Mutating an antibody Fv against a DUF4440 domain-containing protein

The target was a DUF4440 domain-containing protein: MTTPQDAIAARRKLTNKLIAAKDAARLRPFFDPRITLIAGDGSLLLGAEDVLAAFAGQFADKGFVAYVRTTEDITLDAEGARAAERGRWVGTWKDAAEQSGTYLATWKKVTGQWVIENELFVTLA

The starting Fv, with its heavy chain (HC) and light chain (LC) each numbered sequentially, was: VH: EVQLVQSGAEVKKPGASVKVSCKASGYTSDDNVYHWVRQAPGQGLEWIGYIDPQEGTTTYRRKFQGRVTMTADTSTSTVYMELSSLRSEDTAVYYCARGSDEILHFAYWGQGTLVTVSS VL: DVQVTQSPSSLSASVGDRVTITCRSSQSKKEAPYRNYLSWYLHKPGKAPQLLIYEVSKRFSGVPDRFSGSGSGTDFTLTISSLQPEDFATYYCQQLLSRSATFGQGTKVEIK

Predicted structure:
Amino acid sequence: MTTPQDAIAARRKLTNKLIAAKDAARLRPFFDPRITLIAGDGSLLLGAEDVLAAFAGQFADKGFVAYVRTTEDITLDAEGARAAERGRWVGTWKDAAEQSGTYLATWKKVTGQWVIENELFVTLA
Amino acid sequence: EVQLVQSGAEVKKPGASVKVSCKASGYTSDDNVYHWVRQAPGQGLEWIGYIDPQEGTTTYRRKFQGRVTMTADTSTSTVYMELSSLRSEDTAVYYCARGSDEILHFAYWGQGTLVTVSS
Amino acid sequence: DVQVTQSPSSLSASVGDRVTITCRSSQSKKEAPYRNYLSWYLHKPGKAPQLLIYEVSKRFSGVPDRFSGSGSGTDFTLTISSLQPEDFATYYCQQLLSRSATFGQGTKVEIK
Repeated sequence: MTTPQDAIAARRKLTNKLIAAKDAARLRPFFDPRITLIAGDGSLLLGAEDVLAAFAGQFADKGFVAYVRTTEDITLDAEGARAAERGRWVGTWKDAAEQSGTYLATWKKVTGQWVIENELFVTLA
Repeated sequence: EVQLVQSGAEVKKPGASVKVSCKASGYTSDDNVYHWVRQAPGQGLEWIGYIDPQEGTTTYRRKFQGRVTMTADTSTSTVYMELSSLRSEDTAVYYCARGSDEILHFAYWGQGTLVTVSS
Repeated sequence: DVQVTQSPSSLSASVGDRVTITCRSSQSKKEAPYRNYLSWYLHKPGKAPQLLIYEVSKRFSGVPDRFSGSGSGTDFTLTISSLQPEDFATYYCQQLLSRSATFGQGTKVEIK
């Protein structure tokens, strides 16, 4: 038995696995079709297609290794239909120093499946 | 790709119960939920509910609450739907369905299981 | 509760015709993000349903270009630009919400 918080954290971990495997297509069901994402450099991505294209572009860079997002806190709404997540992230590159920072995300439940509505990443190092 | 194989047809009397199985194979993610849908003769598709095998939770359409039970055996990648107190109007083809690794909407369907309730 | 209503309930058409089926999904304004989770299925007797369109307008893998979906707000449309013999079937729209997956009543497309 898992809590909704555990389910969301497990889906976050699965996204880390898919990023490390450089499998952009399988990331699609994790994103709302109209997701809003602000990347660590301030770039705005609108919609799942733009987000997936950005991941595919990142995966084509031979120096890129992985992004790892680590959940620190998850708060649910009263109905268990929406959630707020905050956490930290680390980006790894073969030929450069690590990047790291924090992120915020909002999730919603769609027929039992948690998907990301919004993400905000901030690069701090 | 994912394949969903359901148990065979059943003939039941009113008041009995039926348990239909749905075995999944070929998938690479285990975080999907499984839905059950039925179609009675001459009628449209009717969603019954879902089970989340990882969370261990179920949601049933109110119409079926109290008569339906969904369970999962993660070791065999099989989900079950049991419908009790059967009536003649429960005669239908019962389907299991789920999303793919890329799509939440019902990309994969079982072949269907005919349940006939007759006196 | 969400109510999903299709129109028409049936229609007769000839091969080559343009066919349009509509779906109205009544949901609260608080549920606006769920308006992007509308899908269309094709169903023939003796076969399992087949996903045609997901996320309002995206064609599922292997679905011919003659099928298209559109919509906004509460109103959604499936269009078949040039009906083929294999397209005579019953079509269903479906709305996903947090804890429900409601089908419309279906639209039977028959040969004229």

All structures and outcomes below were predicted by a structural model and, though plausible, have not been checked by experiment.

Trial 1, HC Tyr50Ser/LC Arg99Gln, gave a far poorer predicted binder than the starting design, which remained the reference (the best design so far). HC Tyr50 had rested against target Thr111 and Gly112, whereas the small serine hardly reached Thr111. LC Arg99 had hydrogen-bonded to the backbone of target Glu79 and Gly80, and glutamine kept neither bond. The loss of ring packing, of hydrogen bonds or of both could account for the result.

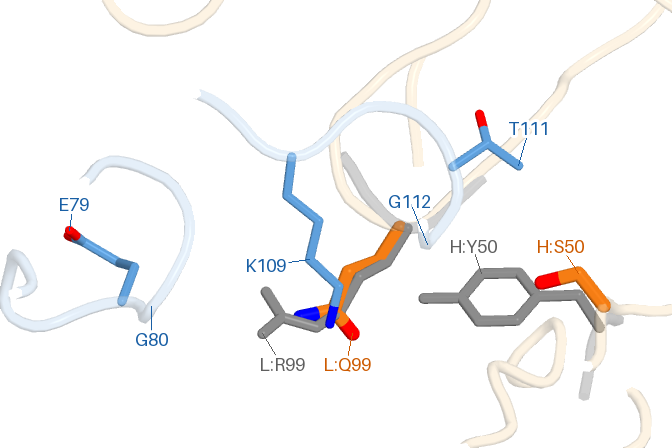
HC Tyr50Ser/LC Arg99Gln, with old side chains in gray, new ones in orange, and target Glu79, Gly80, Lys109, Thr111 and Gly112 in blue. Only one of the repeated predictions is pictured each time, with dashes for its possible hydrogen bonds; the discussion ignores those that don't recur across predictions.

In trial 2, LC Leu97Gly left predicted binding about the same. This position bonded to target Thr111 through main-chain atoms, which glycine also supplies, so the leucine side chain appeared dispensable. LC Tyr37 lost its packing against target Lys108 at no evident cost. The mutation was not kept.

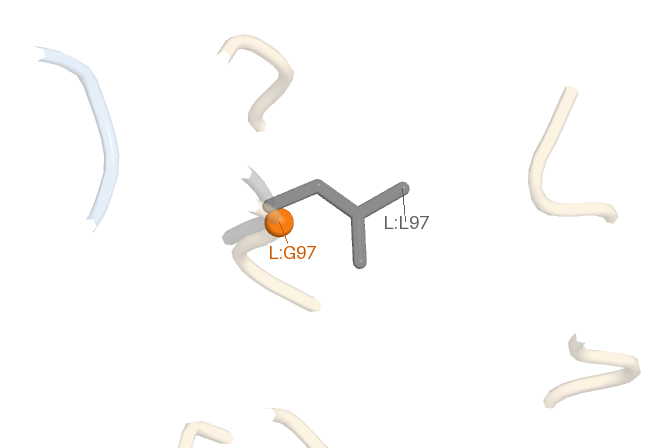
The site of LC Leu97Gly.

Trial 3, LC Asn36Asp/Lys58Asn, produced a better predicted binder, which became the reference. LC Asp36 still lay against target Pro33 and Arg34, but its negative charge turned a hydrogen bond with Arg34 into a salt bridge. LC Lys58 had paired with target Glu49 while sitting near the like-charged Arg28, and asparagine made no lasting contact. The new ion pair and the relief of repulsion may both have helped, but neither mutation was tested alone.

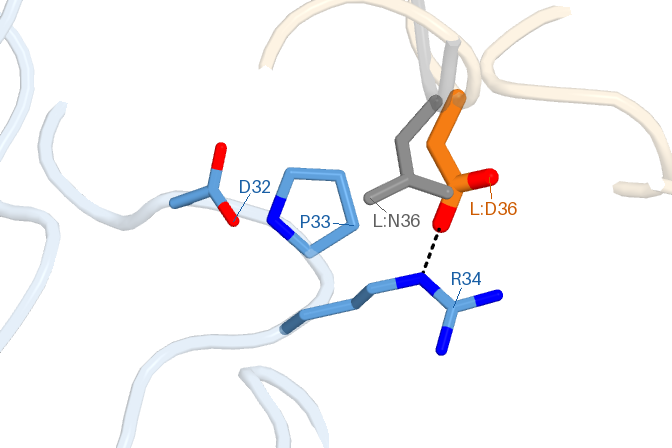
LC Asn36Asp beside target Asp32, Pro33 and Arg34.

With HC Ile103Thr/Leu104Ile, in trial 4, the Fv was more likely to bind, by the model, and both mutations were carried forward. HC residue 103 only grazed target Pro29 before and after. HC Ile104 kept leucine's contacts with target Val110 and Gln113, though in this structure not with Pro29. Elsewhere, LC Tyr37 and Tyr54 gained packing against target Asp32 and Arg28, respectively, LC Ser98 bonded to the backbone of target Lys109, and HC Glu102 drew away from target Ala25. The benefit may therefore have come from a resettling of the wider interface.

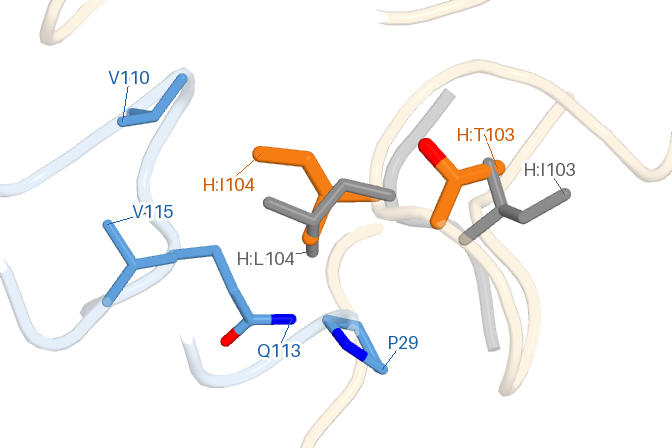
HC Ile103Thr/Leu104Ile with target Pro29, Val110, Gln113 and Val115.

Trial 5, HC Val33Thr/LC Ala101Asn, made no appreciable difference to predicted binding, and the reference stood. Threonine, close to valine in shape, fitted against the same target residues, Gly112 and Gln113, while LC residue 101 stayed at the fringe of target Thr111. New backbone hydrogen bonds from LC Leu97 and Ser100 to that threonine brought no net gain.

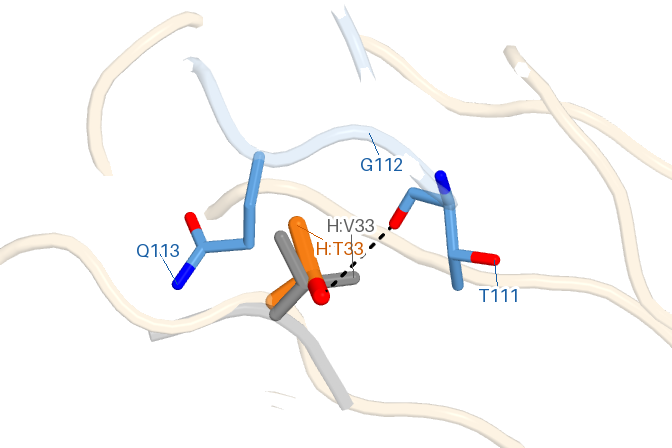
HC Val33Thr near target Thr111, Gly112 and Gln113.

The trial 6 variant, HC Ser29Arg/LC Arg99Tyr, was about as likely to bind as the reference, by the model, and was set aside. HC residue 29 gave up only a glancing contact with target Leu14. LC Tyr99 preserved the bonds to the backbone of target Glu79 and Gly80 and packed against Lys109 without arginine's like charge, although LC Ser98 lost its bond to that lysine. A positive charge thus seemed unnecessary at LC position 99.

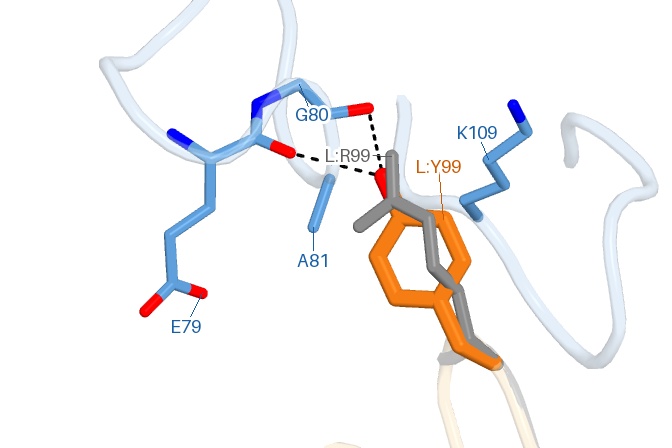
LC Arg99Tyr with target Glu79, Gly80, Ala81 and Lys109.

In trial 7, HC Glu102Asp yielded a poorer predicted binder and was dropped. Glutamate had only brushed target Arg28 and Pro29, and aspartate, with the same charge but one methylene fewer, brushed these and Ala25. Such marginal contacts did not explain the loss.

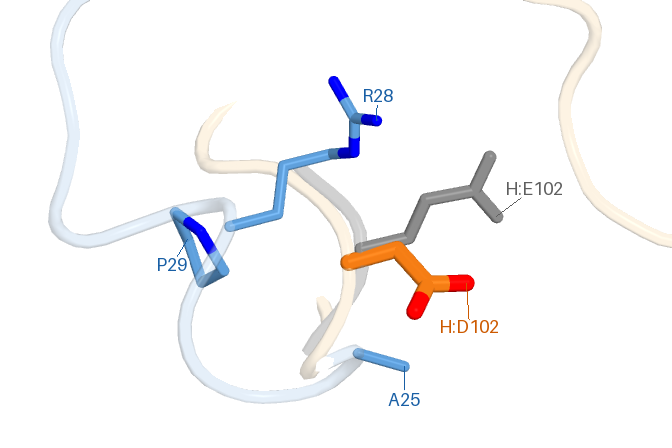
HC Glu102Asp near target Ala25, Arg28 and Pro29.

Trial 8 combined HC Asp31Val/LC Ser98Pro, and predicted binding was essentially unchanged, so the reference was retained. HC Val31 still packed against target Arg11 and Leu14 but lacked the salt bridge to Arg11 and the backbone bond to Gln113. LC Pro98 kept the main-chain bond to target Thr111 while losing the bonds to Lys109 and Gly112, and LC Tyr34 also released target Lys109. Why these losses cost so little was unclear.

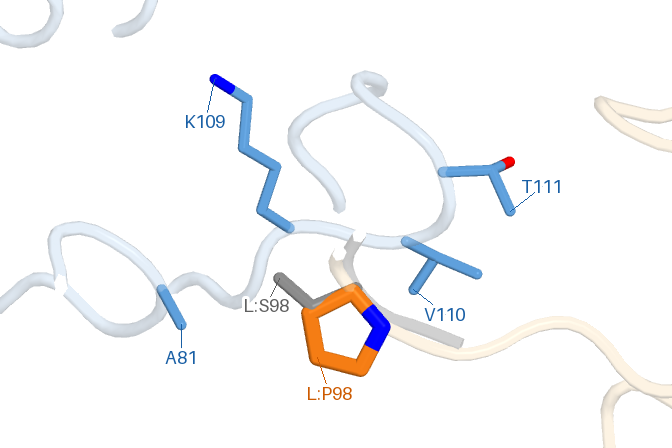
LC Ser98Pro beside target Ala81, Lys109, Val110 and Thr111.

HC Asp52Ser, in trial 9, made a better predicted binder and set the new reference. Neither side chain did more than skim target Gly112, but other residues gained packing: HC Trp47 against target Thr111, HC Gln54 against target Ala7, and HC Glu55 against target Pro4. A smaller, uncharged residue probably let this CDR-H2 loop settle closer to the target. LC Asp36 lost some packing but kept its salt bridge.

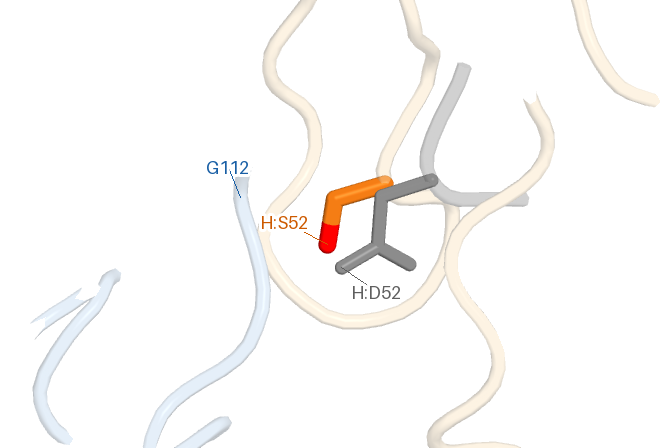
HC Asp52Ser next to target Gly112.

Trial 10, HC Asp31Val/Thr103Val, left the Fv less likely to bind, by the model, and was not adopted. This time HC Val31 kept the backbone bond to target Gln113 but lost the packing against Arg11 and Leu14 along with the salt bridge. HC Val103, like threonine, scarcely met target Pro29. HC Trp47 and Glu55 also lost contacts with target Thr111 and Trp114, respectively. Because HC Asp31Val had been tolerated in a different setting in trial 8, the missing salt bridge could not simply take the blame.

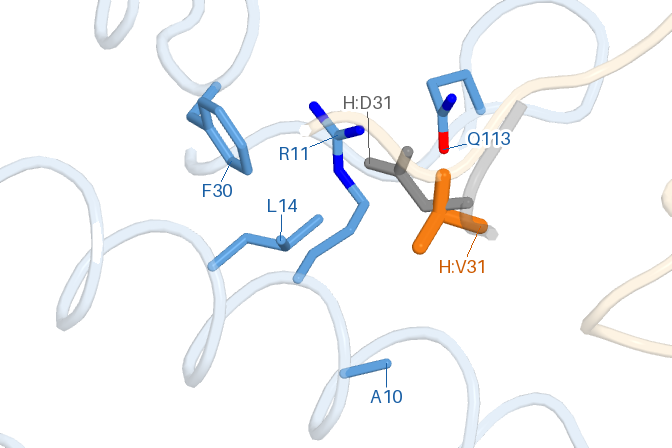
HC Asp31Val with target Ala10, Arg11, Leu14, Phe30 and Gln113.

In trial 11, HC Ser29Phe gave neither a better nor a poorer predicted binder and was not kept. Serine touched target Leu14 in the reference, whereas the bulky ring found no stable partner, and HC Asp31 stopped packing against target Arg11. As with arginine in trial 6, the position appeared to contribute little.

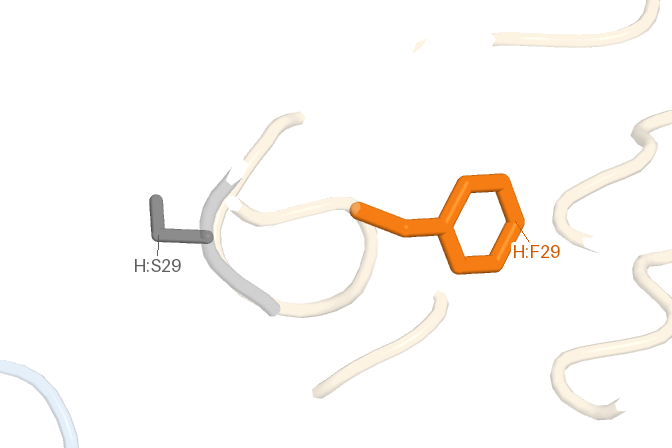
HC Ser29Phe, with the reference binder laid onto the variant's pose.

Trial 12 tested LC Ser98Pro alone, and predicted binding stayed level, leaving the reference in place. Proline retained the main-chain bonds to target Thr111 and Gly112. Having no hydroxyl, it lost serine's bond to the backbone of target Lys109, and LC Tyr34 lost its own bond there too. Together with trial 8, this suggested that those two bonds were expendable.

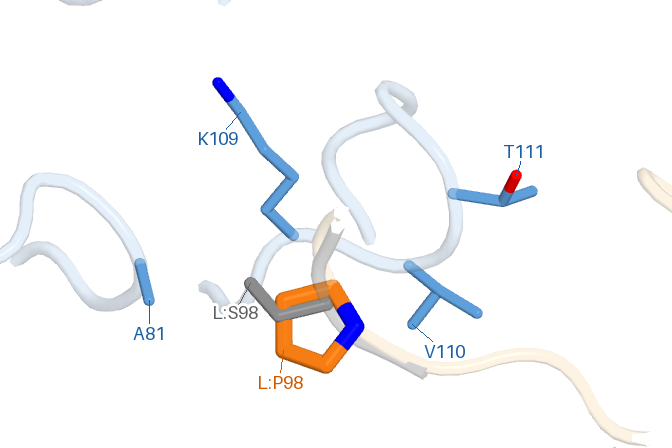
LC Ser98Pro with target Ala81, Lys109, Val110 and Thr111.

Trial 13, HC Glu55Tyr/LC Tyr54Gln, gave a far poorer predicted binder and was discarded. In the reference, HC Glu55 lay against target Pro4 and Ala7, formed a salt bridge with Lys109 and hydrogen-bonded to Trp114, while the framework residue LC Tyr54 leaned on target Arg28. The variant could not be placed reliably, so its contacts were unknown. Removing the acid from one site or the ring from the other could each have contributed.

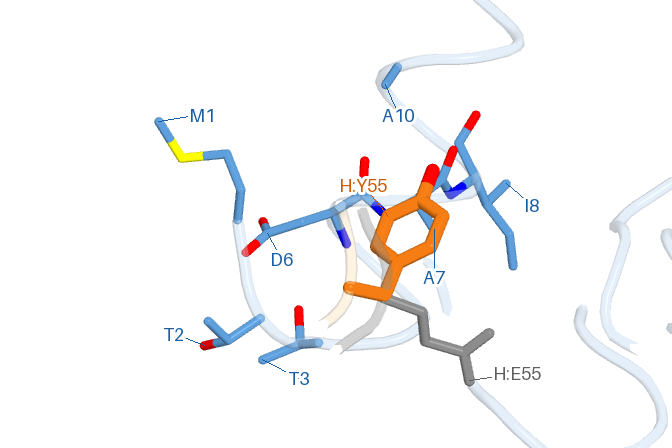
HC Glu55Tyr, laid onto the reference pose, near target Thr2, Thr3, Asp6, Ala7 and Ala10.

With HC Val33Leu/Ser100Phe, in trial 14, the Fv was much less likely to bind, by the model, and the reference stood. HC Leu33 still met target Gly112 and Gln113, while HC Phe100 lost serine's faint contact with target Pro29. The three packing contacts gained in trial 9 disappeared, although HC Glu55 found a main-chain bond to target Thr2 and LC Asp36 packed against target Arg34 again. Extra bulk at one or both sites may have shifted the heavy chain.

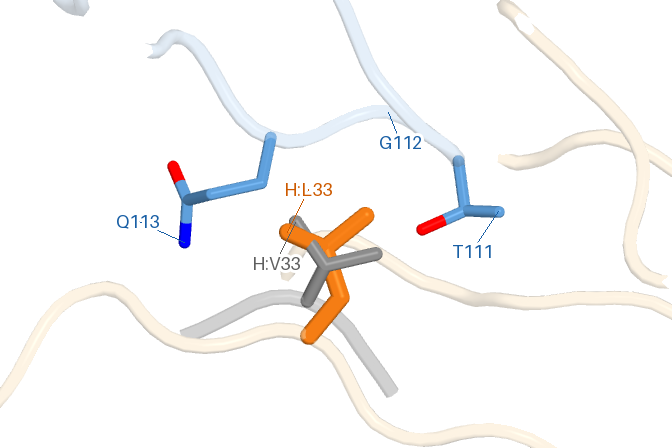
HC Val33Leu beside target Thr111, Gly112 and Gln113.

Trial 15, HC Gln54Glu/LC Glu31Asp, produced a comparable predicted binder and was not carried forward. HC Glu54 stayed against target Ala7 and exchanged packing against Ala10 for a backbone hydrogen bond to Thr2. LC residue 31 had no lasting target contact in either form. The new bond may have been offset when HC Trp47 lost its packing against target Thr111 and HC Glu55 its bond to target Trp114.

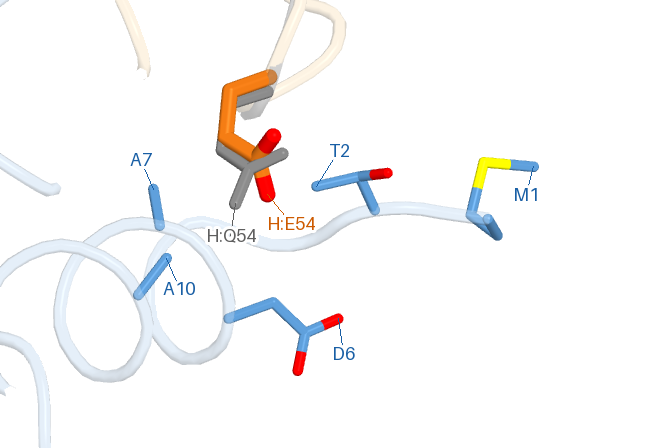
HC Gln54Glu near target Met1, Thr2, Asp6, Ala7 and Ala10.

The best design overall was the trial 9 variant, carrying HC Asp52Ser/Ile103Thr/Leu104Ile and LC Asn36Asp/Lys58Asn. It was a far better predicted binder than the start, with a confidently modelled interface.

Its sequence was: VH: EVQLVQSGAEVKKPGASVKVSCKASGYTSDDNVYHWVRQAPGQGLEWIGYISPQEGTTTYRRKFQGRVTMTADTSTSTVYMELSSLRSEDTAVYYCARGSDETIHFAYWGQGTLVTVSS VL: DVQVTQSPSSLSASVGDRVTITCRSSQSKKEAPYRDYLSWYLHKPGKAPQLLIYEVSNRFSGVPDRFSGSGSGTDFTLTISSLQPEDFATYYCQQLLSRSATFGQGTKVEIK

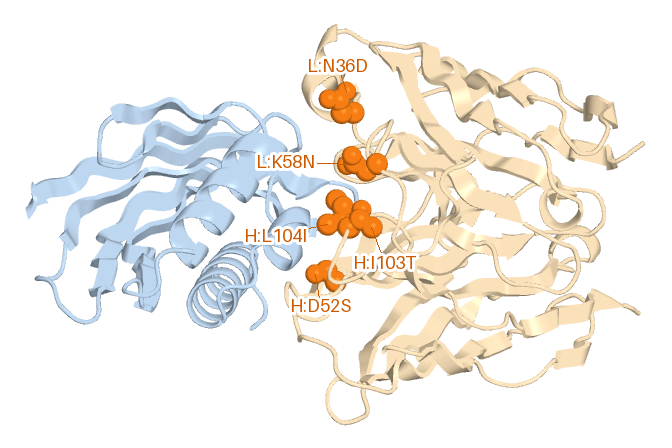
The whole complex, with the target in pale blue, the Fv in pale orange and the side chains that differ from the start as orange spheres.

The predictions favored a binder that enclosed target residues Lys108 to Gln113 with aromatic side chains (HC His35, Trp47 and Tyr50; LC Tyr34 and Tyr37) and aliphatic ones (HC Val33 and Ile104; LC Leu96). LC positions 97 and 98 worked mainly through the backbone and tolerated substitution, while LC position 99 accepted arginine or tyrosine, both able to reach target Glu79 and Gly80. Around this core, acids faced the target's basic residues: LC Asp36 met Arg34, and HC Glu55, Asp101 and Asp31 met Lys109, Arg26 and Arg11, respectively, although the last pairing was not always needed.

The model also favored a small, neutral serine at HC position 52 and glutamate over aspartate at HC position 102. On the less certain evidence of paired mutations, it favored threonine at HC position 103 and disfavored lysine at LC position 58, added bulk at HC positions 33 and 100, and the loss of the HC Glu55 acid or of the HC Tyr50 and LC Tyr54 rings.